# A minibinder against a Leptospiraceae LEA type 2 protein

A tyrosine stands on a strand of the target, an LEA type 2 family protein from a Leptospiraceae bacterium, offering both an aromatic face and a hydroxyl. The site continues through a leucine-bearing loop to a largely nonpolar helical surface. All structures and binding effects described here are inferred by computation, not observed.

Target sequence: MTRRSAQILICLALLGSVSCAIRQARENLRNCEFDLEGLQLLGYSLSAVQLQVNVGIRNPNESEVVLDRMDFKVFAEGDEIGTGQNEGRTEIAPGQRAVVPLRVNATLGALGTALFRSLTAGGAIQLRVEGTAYIETILGELPVPFTIEEEALPKS

Starting binder, 90 residues: MLEAFGKALKEALSETRGGRAAFEEYLRRNARELRELLRRARRGGEEERRRLLAQAFMHFLLHMQENGFEDFDFEDFLRRFRRHLRAALA

Predicted complex (target, then binder):
């Protein structure tokens, strides 16, 4: 094997390792388990509501998951009602759980409309969250798009 | 919808201890902003009016949940409002 051939093989091996690391980072996030831990009203006005949503994330993987940032949109019954982002970087050790505080900004009109639908239908509200999680890798942030659909029951 | 909502709100406020007083205080405290909303609602179509009404109502609910009002039974108001709204839409 010549020097030039060895250099090429080394470069290809490095590129392959990077691709594997990226796939692994994406898969590790996919394996995480998410739950809602709490919700707190941070403030409101006639036009807007700001909420803190605490999401528990369990990392069942054997390697660390580092969430640099996350941004997303929230939809109720198909209408965009708000946007959100995490408050800061979160590192989740293997086998561990962390609570990630998310800040959500919603329009009061959209929330009111959703409330009216819930009160008149007597049923659950269909919620959808669409966003991007940015996972730390050796090459920087890896964007991982996600979609979450949930059915929320209103309090009587 | 707007007619049913208005009827339900009026009935629930009148039946709930402290309801009318709480609503009047809310209106007084927010008069400037509510007049702006009403101005937009009067110029808009039915969908815009419905949206703006929902906005104001949600604001009233948040205000009462966060601040309360002396002698106002907010939980009783919510139960009565939901009941009257459903009946008016039936």
């Amino acid at each position: 094997m010549t020097r030039r051939s060895a250099q090429i093989l080394i470069c290809l091996a490095l590129l392959g390792s990077v691709s594997c690391a990226i796939r692994q980072a994406r898969e590790n996030l996919r394996n995480c388990e998410f739950d809602l831990e709490g919700l707190q009203l941070l403030g409101y006005s006639l036009s807007a509501v700001q909420l803190q949503v605490n999401v528990g994330i369990r990392n069942p993987n054997e390697s660390e998951v580092v969430l640099d940032r996350m941004d997303f949109k929230v939809f109720a019954e198909g209408d965009e009602i708000g946007t959100g982002q995490n408050e800061g970087r979160t590192e989740i050790a293997p086998g561990q759980r962390a609570v990630v505080p998310l800040r959500v900004n919603a329009t009061l009109g959209a929330l009111g409309t959703a409330l009216f639908r819930s009160l008149t239908a007597g049923g659950a509200i269909q919620l959808r969250v669409e966003g991007t999680a940015y996972i730390e890798t050796i090459l920087g942030e890896l964007p991982v798009p996600f979609t979450i659909e949930e059915e929320a029951l209103p309090k009587s | 919808m707007l007619e049913a909502f208005g009827k339900a709100l009026k009935e629930a406020l009148s039946e709930t201890r402290g309801g009318r007083a709480a609503f009047e205080e809310y209106l007084r405290r927010n008069a400037r902003e509510l007049r702006e909303l009403l101005r937009r609602a009067r110029r808009g179509g039915e969908e815009e009016r419905r949206r703006l009404l929902a906005q104001a109502f949600m604001h009233f609910l948040l205000h009462m949940q966060e601040n309360g009002f002396e002698d106002f039974d907010f939980e009783d108001f919510l139960r009565r409002f939901r009941r009257h709204l459903r009946a008016a839409l039936a």

The binder's helix 3 spans the site, from the target's Tyr44 to its Phe116, with helices 1, 2 and 4 at the flanks. Each step swaps binder residues in the incumbent, the best design so far. The residues they touch belong to the target.

## The target's helical face

Step 1 swaps Ala54 to Gly in helix 3, where the alanine rests on the target's Gly112 and Phe116. The swap is predicted to benefit binding, and this design becomes the incumbent. Gly54 only grazes those residues, but the binder's Arg51 now meets Gly109, Leu53 meets Phe116 and His59 meets Ser45, while Met58 leaves Gly112. Removing the methyl group may let the helices settle together more comfortably.

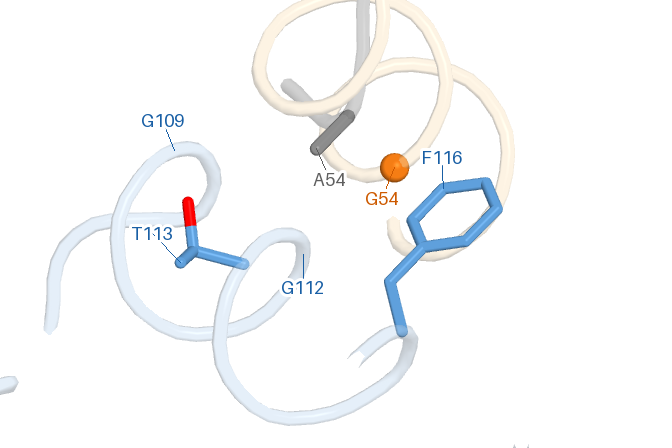
Ala54 to Gly near Gly112 and Phe116, with the old side chain gray, the new one orange and target residues blue. Each close-up shows one of several predicted models, with close polar atoms joined by dashes; the text follows the consensus of the predictions, so the two can differ.

Step 2 swaps Met1 to Asp and Leu61 to Phe. The methionine lies against Phe116, and the leucine has no lasting target contact. There is reason to expect weaker binding, so the incumbent stays. Asp1 just brushes Thr120, and Phe61 finds no partner. A short carboxylate is probably poor cover for an aromatic ring, although Phe61 could also disturb the binder's own packing.

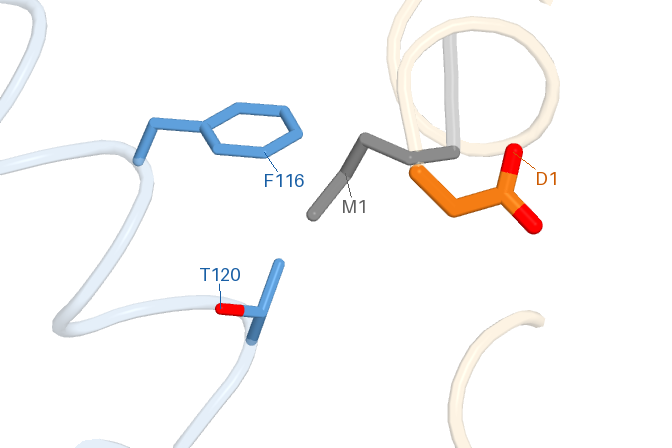
Met1 to Asp, with the target's Phe116 and Thr120.

## The Leu46 loop and the Tyr44 strand

Step 3 swaps Tyr26 to Val, Gln55 to Leu and Met58 to Ile. Tyr26 skims Leu46, and Met58 contacts Leu111. Gln55 hydrogen-bonds to the backbone of Leu46 and lies against Leu108 and Gly109. Predicted affinity falls sharply, and the variant is dropped. No reliable bound arrangement emerges. Leucine cannot supply the glutamine's hydrogen bond, a plausible cost that cannot be separated from the other swaps.

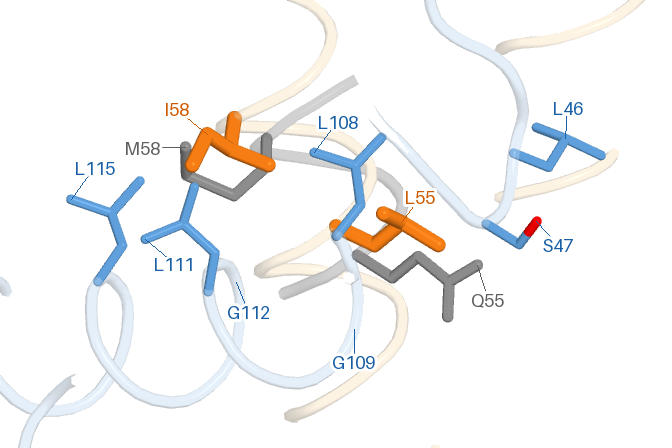
Gln55 to Leu and Met58 to Ile, with the target's Leu46, Leu108, Gly109 and Leu111.

Step 4 swaps Leu53 to Arg and Glu66 to Asp. The leucine touches Phe116, and the glutamate touches Leu41 and Tyr44. The computed call is that binding is down, and the incumbent holds. Both replacements keep those partners, but the binder's Asn67 loses its hydrogen bond to Tyr44, and His59 leaves Ser45. The shorter acid may unsettle the strand contacts, or the arginine's charge may suit its nonpolar surroundings poorly.

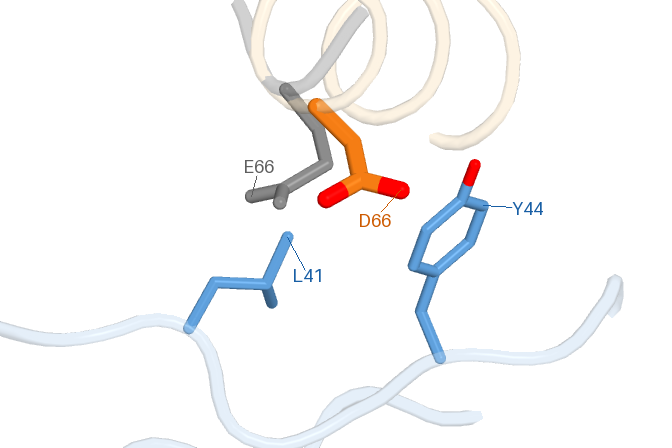
Glu66 to Asp beside the target's Leu41 and Tyr44.

Step 5 swaps Tyr26 to Ile, at a helix 2 position in light contact with Leu46. The Ile26 form is predicted to grip the target less tightly and is set aside. Isoleucine makes no steady target contact. Helix 4 gains contact with Leu119, but Met1 leaves Phe116 and His59 leaves Ser45. These distant shifts suggest that the tyrosine helps position the binder's helices, a role that valine in step 3 may also fail to fill.

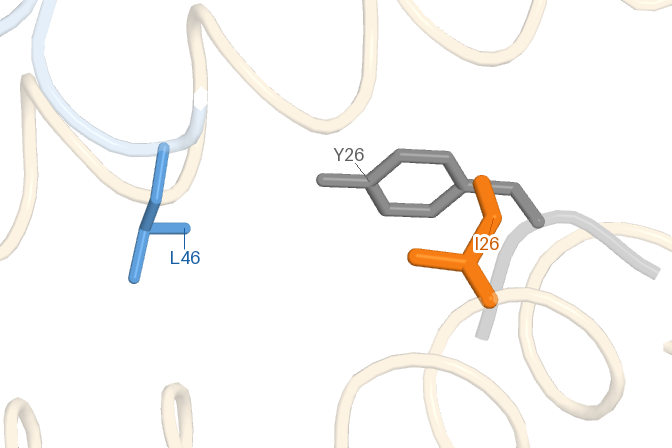
Tyr26 to Ile near the target's Leu46.

## Helix 3 and its flanking helices

Step 6 swaps Arg51 to Thr and Arg82 to Val. The former rests on Gly109, and the latter grazes Lys155. For predicted binding the pair is inconsequential, and neither is kept. Thr51 retains Gly109 and hydrogen-bonds to Thr113, while Val82 has no steady partner and His59 leaves Ser45. An added hydrogen bond need not pay, perhaps because its partners must first give up water.

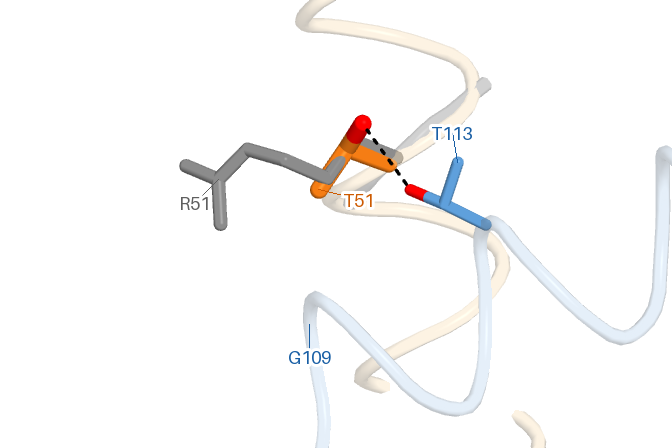
Arg51 to Thr, with the target's Gly109 and Thr113.

Step 7 swaps His59 to Val, Arg86 to Leu and Leu89 to Met. His59 nestles among Tyr44, Ser45, Leu46 and Leu108. Arg86 has no regular partner, and Leu89 skims Leu119. Much weaker binding is expected, so the incumbent remains. Val59 reaches only Tyr44 and Leu46, and the new helix 4 residues make glancing contacts. Glu66 replaces Asn67 as Tyr44's hydrogen-bond partner, and Leu85 leaves Leu119. Valine may be too short to bridge the target's strand and helix, though it is not tested alone.

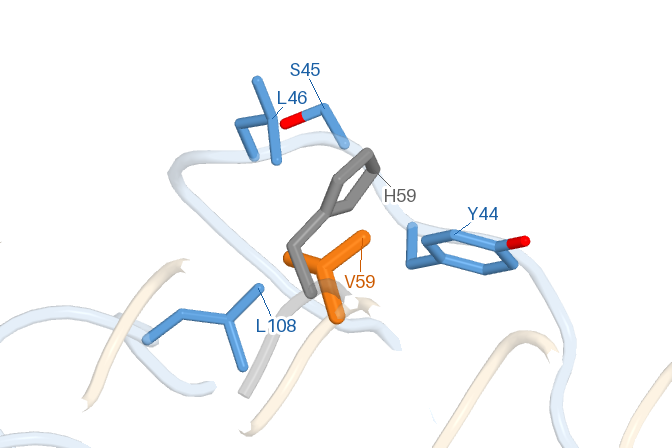
His59 to Val among the target's Tyr44, Ser45, Leu46 and Leu108.

Step 8 swaps Leu37 to Gln and Leu62 to Phe. Leu37 touches Leu46, while Leu62 sits against Tyr44, Val49 and Leu108. Modelled affinity drops, and the pair is discarded. Gln37 still meets Leu46, and Phe62 extends its contacts to Leu41 and Leu111. Wider contact need not mean a better fit: the ring may crowd this hollow, or the polar glutamine may be an inferior partner for Leu46.

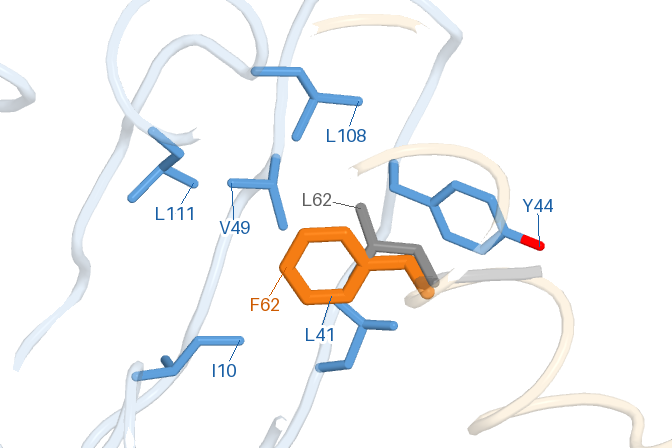
Leu62 to Phe among the target's Leu41, Tyr44, Val49, Leu108 and Leu111, with the old binder laid onto the new pose.

Step 9 swaps His59 to Gln, Arg82 to Leu and Leu85 to Met. His59 spans Tyr44, Ser45, Leu46 and Leu108, Arg82 brushes Lys155, and Leu85 leans on Leu119. Here the prediction is that binding is far down, and the incumbent stands. The variant has no dependable bound pose. Together with step 7, this suggests that histidine's flat ring matters, although helix 4 changes both times as well.

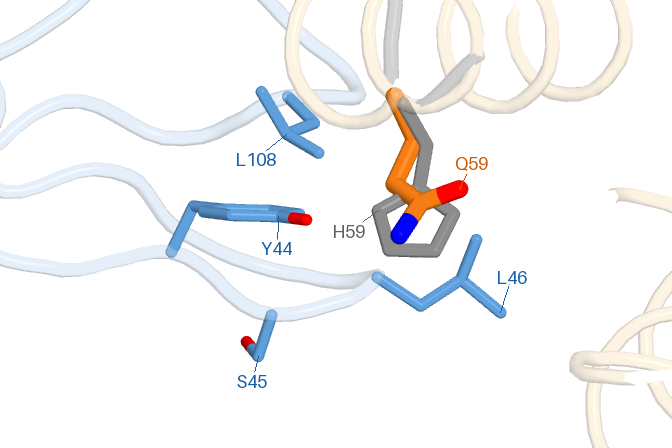
His59 to Gln near the target's Tyr44, Ser45, Leu46 and Leu108, with the variant laid onto the earlier design's pose.

Step 10 swaps Glu33 to Asp, where helix 2 meets Leu46. The Asp33 form is predicted to hold the target about as tightly and is not adopted. Aspartate keeps the charge and still reaches Leu46, so the extra methylene seems dispensable.

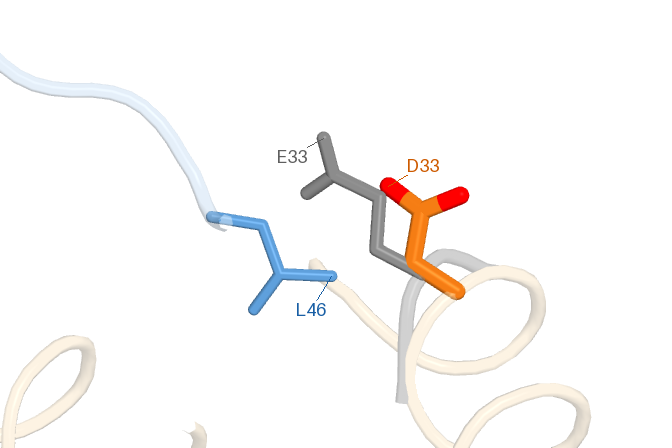
Glu33 to Asp beside the target's Leu46.

## Phe116 and the rim

Step 11 swaps Leu53 to Val and Phe69 to Tyr. Leu53 contacts Phe116, while Phe69, in a loop, has no steady target partner. The pair is computed to benefit binding, and both swaps enter the incumbent. Val53 stays on Phe116, joined by the binder's Arg50, and Phe5 gains Leu115. Tyr69 remains out of contact. A compact side chain may seat better against Phe116 than leucine or arginine, but the tyrosine could contribute indirectly.

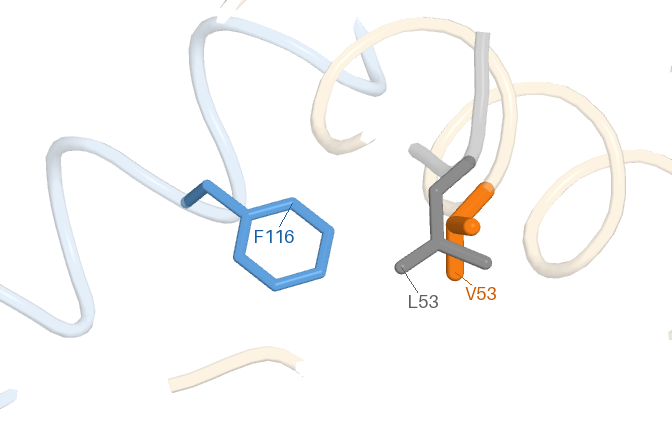
Leu53 to Val against the target's Phe116.

Step 12 swaps His84 to Lys, at a helix 4 position without lasting target contact. Binding is expected to be neither stronger nor weaker, and the histidine stays. Lysine also finds no partner, which probably explains the indifference, even though the binder's Phe5 gains Leu119.

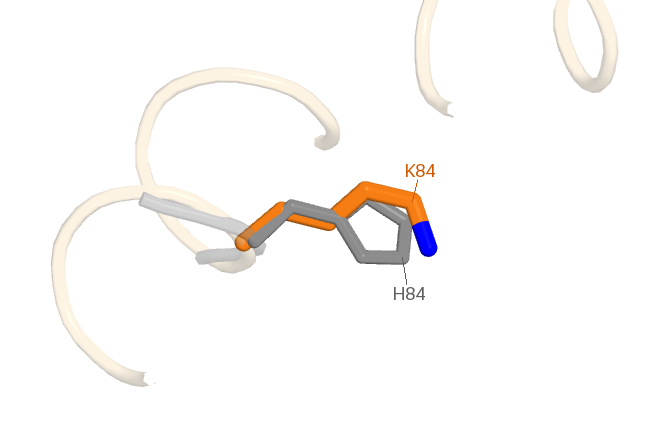
His84 to Lys, with no target residue close enough to be drawn.

Step 13 swaps Leu2 to Ile and Lys10 to Arg. Leu2 lies on Phe116, and Lys10 has no regular partner. Predicted affinity is essentially level, leaving the incumbent in place. Ile2 touches Phe116 more lightly, and Arg10 stays clear of the target. Both swaps preserve side-chain character, which may be enough at the rim.

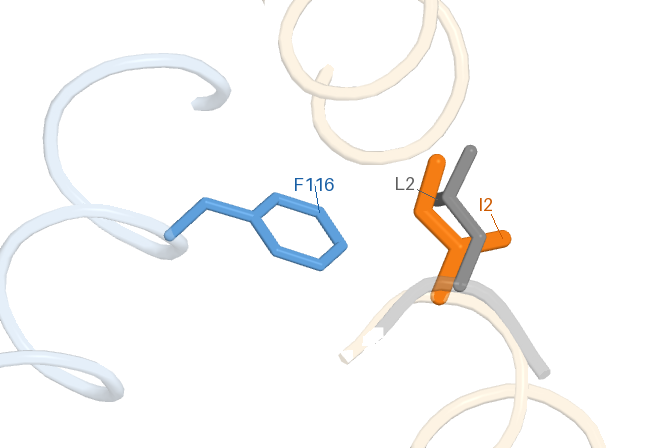
Leu2 to Ile beside the target's Phe116.

Step 14 combines Glu33 to Asp with His84 to Lys. The glutamate now just grazes Leu46, and the histidine has no steady partner. The computed call is flat, and neither swap is retained. Asp33 rests on Leu46 while Lys84 stays out of contact, in keeping with each swap's negligible effect alone.

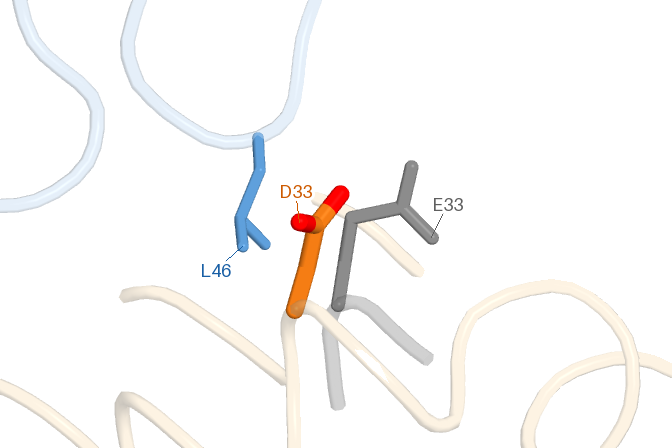
Glu33 to Asp, with the target's Leu46.

## From Leu111 to Tyr44

Step 15 swaps Glu33 to Asp, Met58 to Trp and Glu66 to His. Glu33 skims Leu46, Met58 contacts Leu111, and Glu66 lies against Leu41 and Tyr44. This form is predicted to grip more tightly and becomes the incumbent. Asp33 meets Leu46, and Trp58 both covers Leu111 and hydrogen-bonds to its backbone. His66 gives up Leu41 but keeps Tyr44, which the binder's His63 now also touches. Since Asp33 makes little difference earlier, the likelier contributors are the indole, with its broad face and NH donor, and the histidine ring against Tyr44.

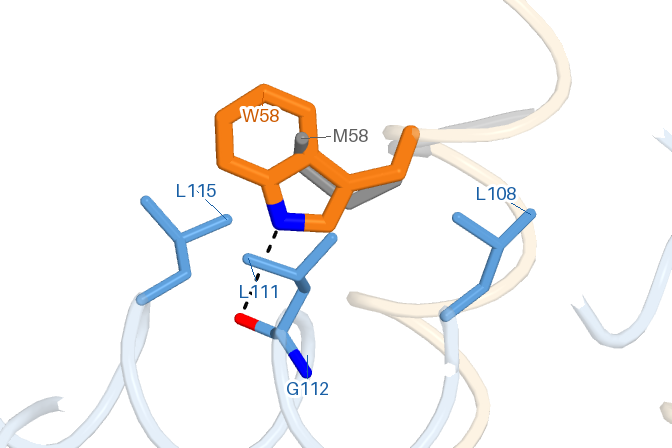
Met58 to Trp among the target's Leu108, Leu111, Gly112 and Leu115.

Step 16 swaps Val53 to Leu and His66 to Glu, restoring the original residues. The valine touches Phe116, and the histidine touches Tyr44. The reversal is predicted to be very harmful to binding and is rejected. Leu53 keeps Phe116, and Glu66 keeps Tyr44 and regains Leu41, so the contacts do not explain the loss. With Trp58 still present, at least one of Val53 and His66 evidently matters.

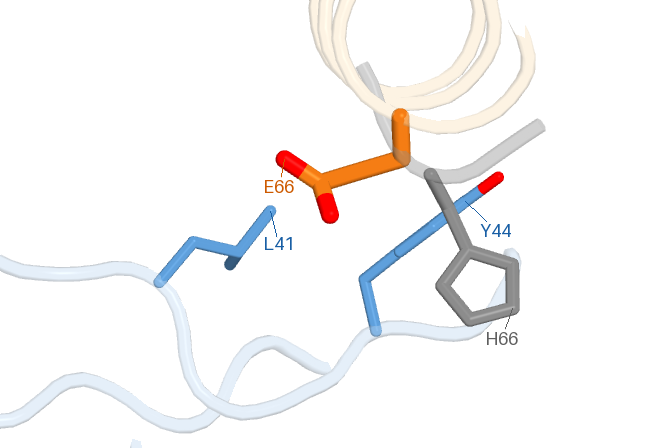
His66 to Glu beside the target's Leu41 and Tyr44.

## What the target wants

The best design comes from step 15 and carries Asp33, Val53, Gly54, Trp58, His66 and Tyr69. It is predicted to bind far better than the starting binder, with a confidently modelled interface.

Final binder: MLEAFGKALKEALSETRGGRAAFEEYLRRNARDLRELLRRARRGGEEERRRLVGQAFWHFLLHMQHNGYEDFDFEDFLRRFRRHLRAALA

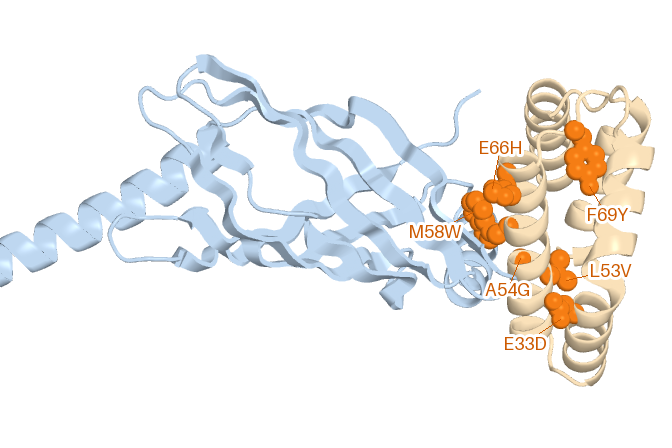
The final complex, with the target pale blue, the binder pale orange and side chains that differ from the start as orange spheres.

The predictions favor a closely fitted helix 3. Opposite the target's helix, they favor glycine at binder position 54, compact valine at 53 and tryptophan at 58, which reaches the backbone of Leu111. Around the target's Tyr44 and Leu46, they favor histidines at 59 and 66, leucine at 62, and the hydrogen-bonding amides of Gln55 and Asn67. On the flanks, the favored design keeps Tyr26, sets Leu37 against Leu46, and covers the target's Leu115, Phe116 and Leu119 with nonpolar residues at 1, 2, 5, 57, 85 and 89.

Position 33 accepts either acid, and position 84 accepts histidine or lysine. The predictions argue against isoleucine at 26 and, less certainly because the swaps come in groups, against replacing Gln55 or His59, enlarging Leu62, placing charge at 1 or 53, or returning to an acid at 66.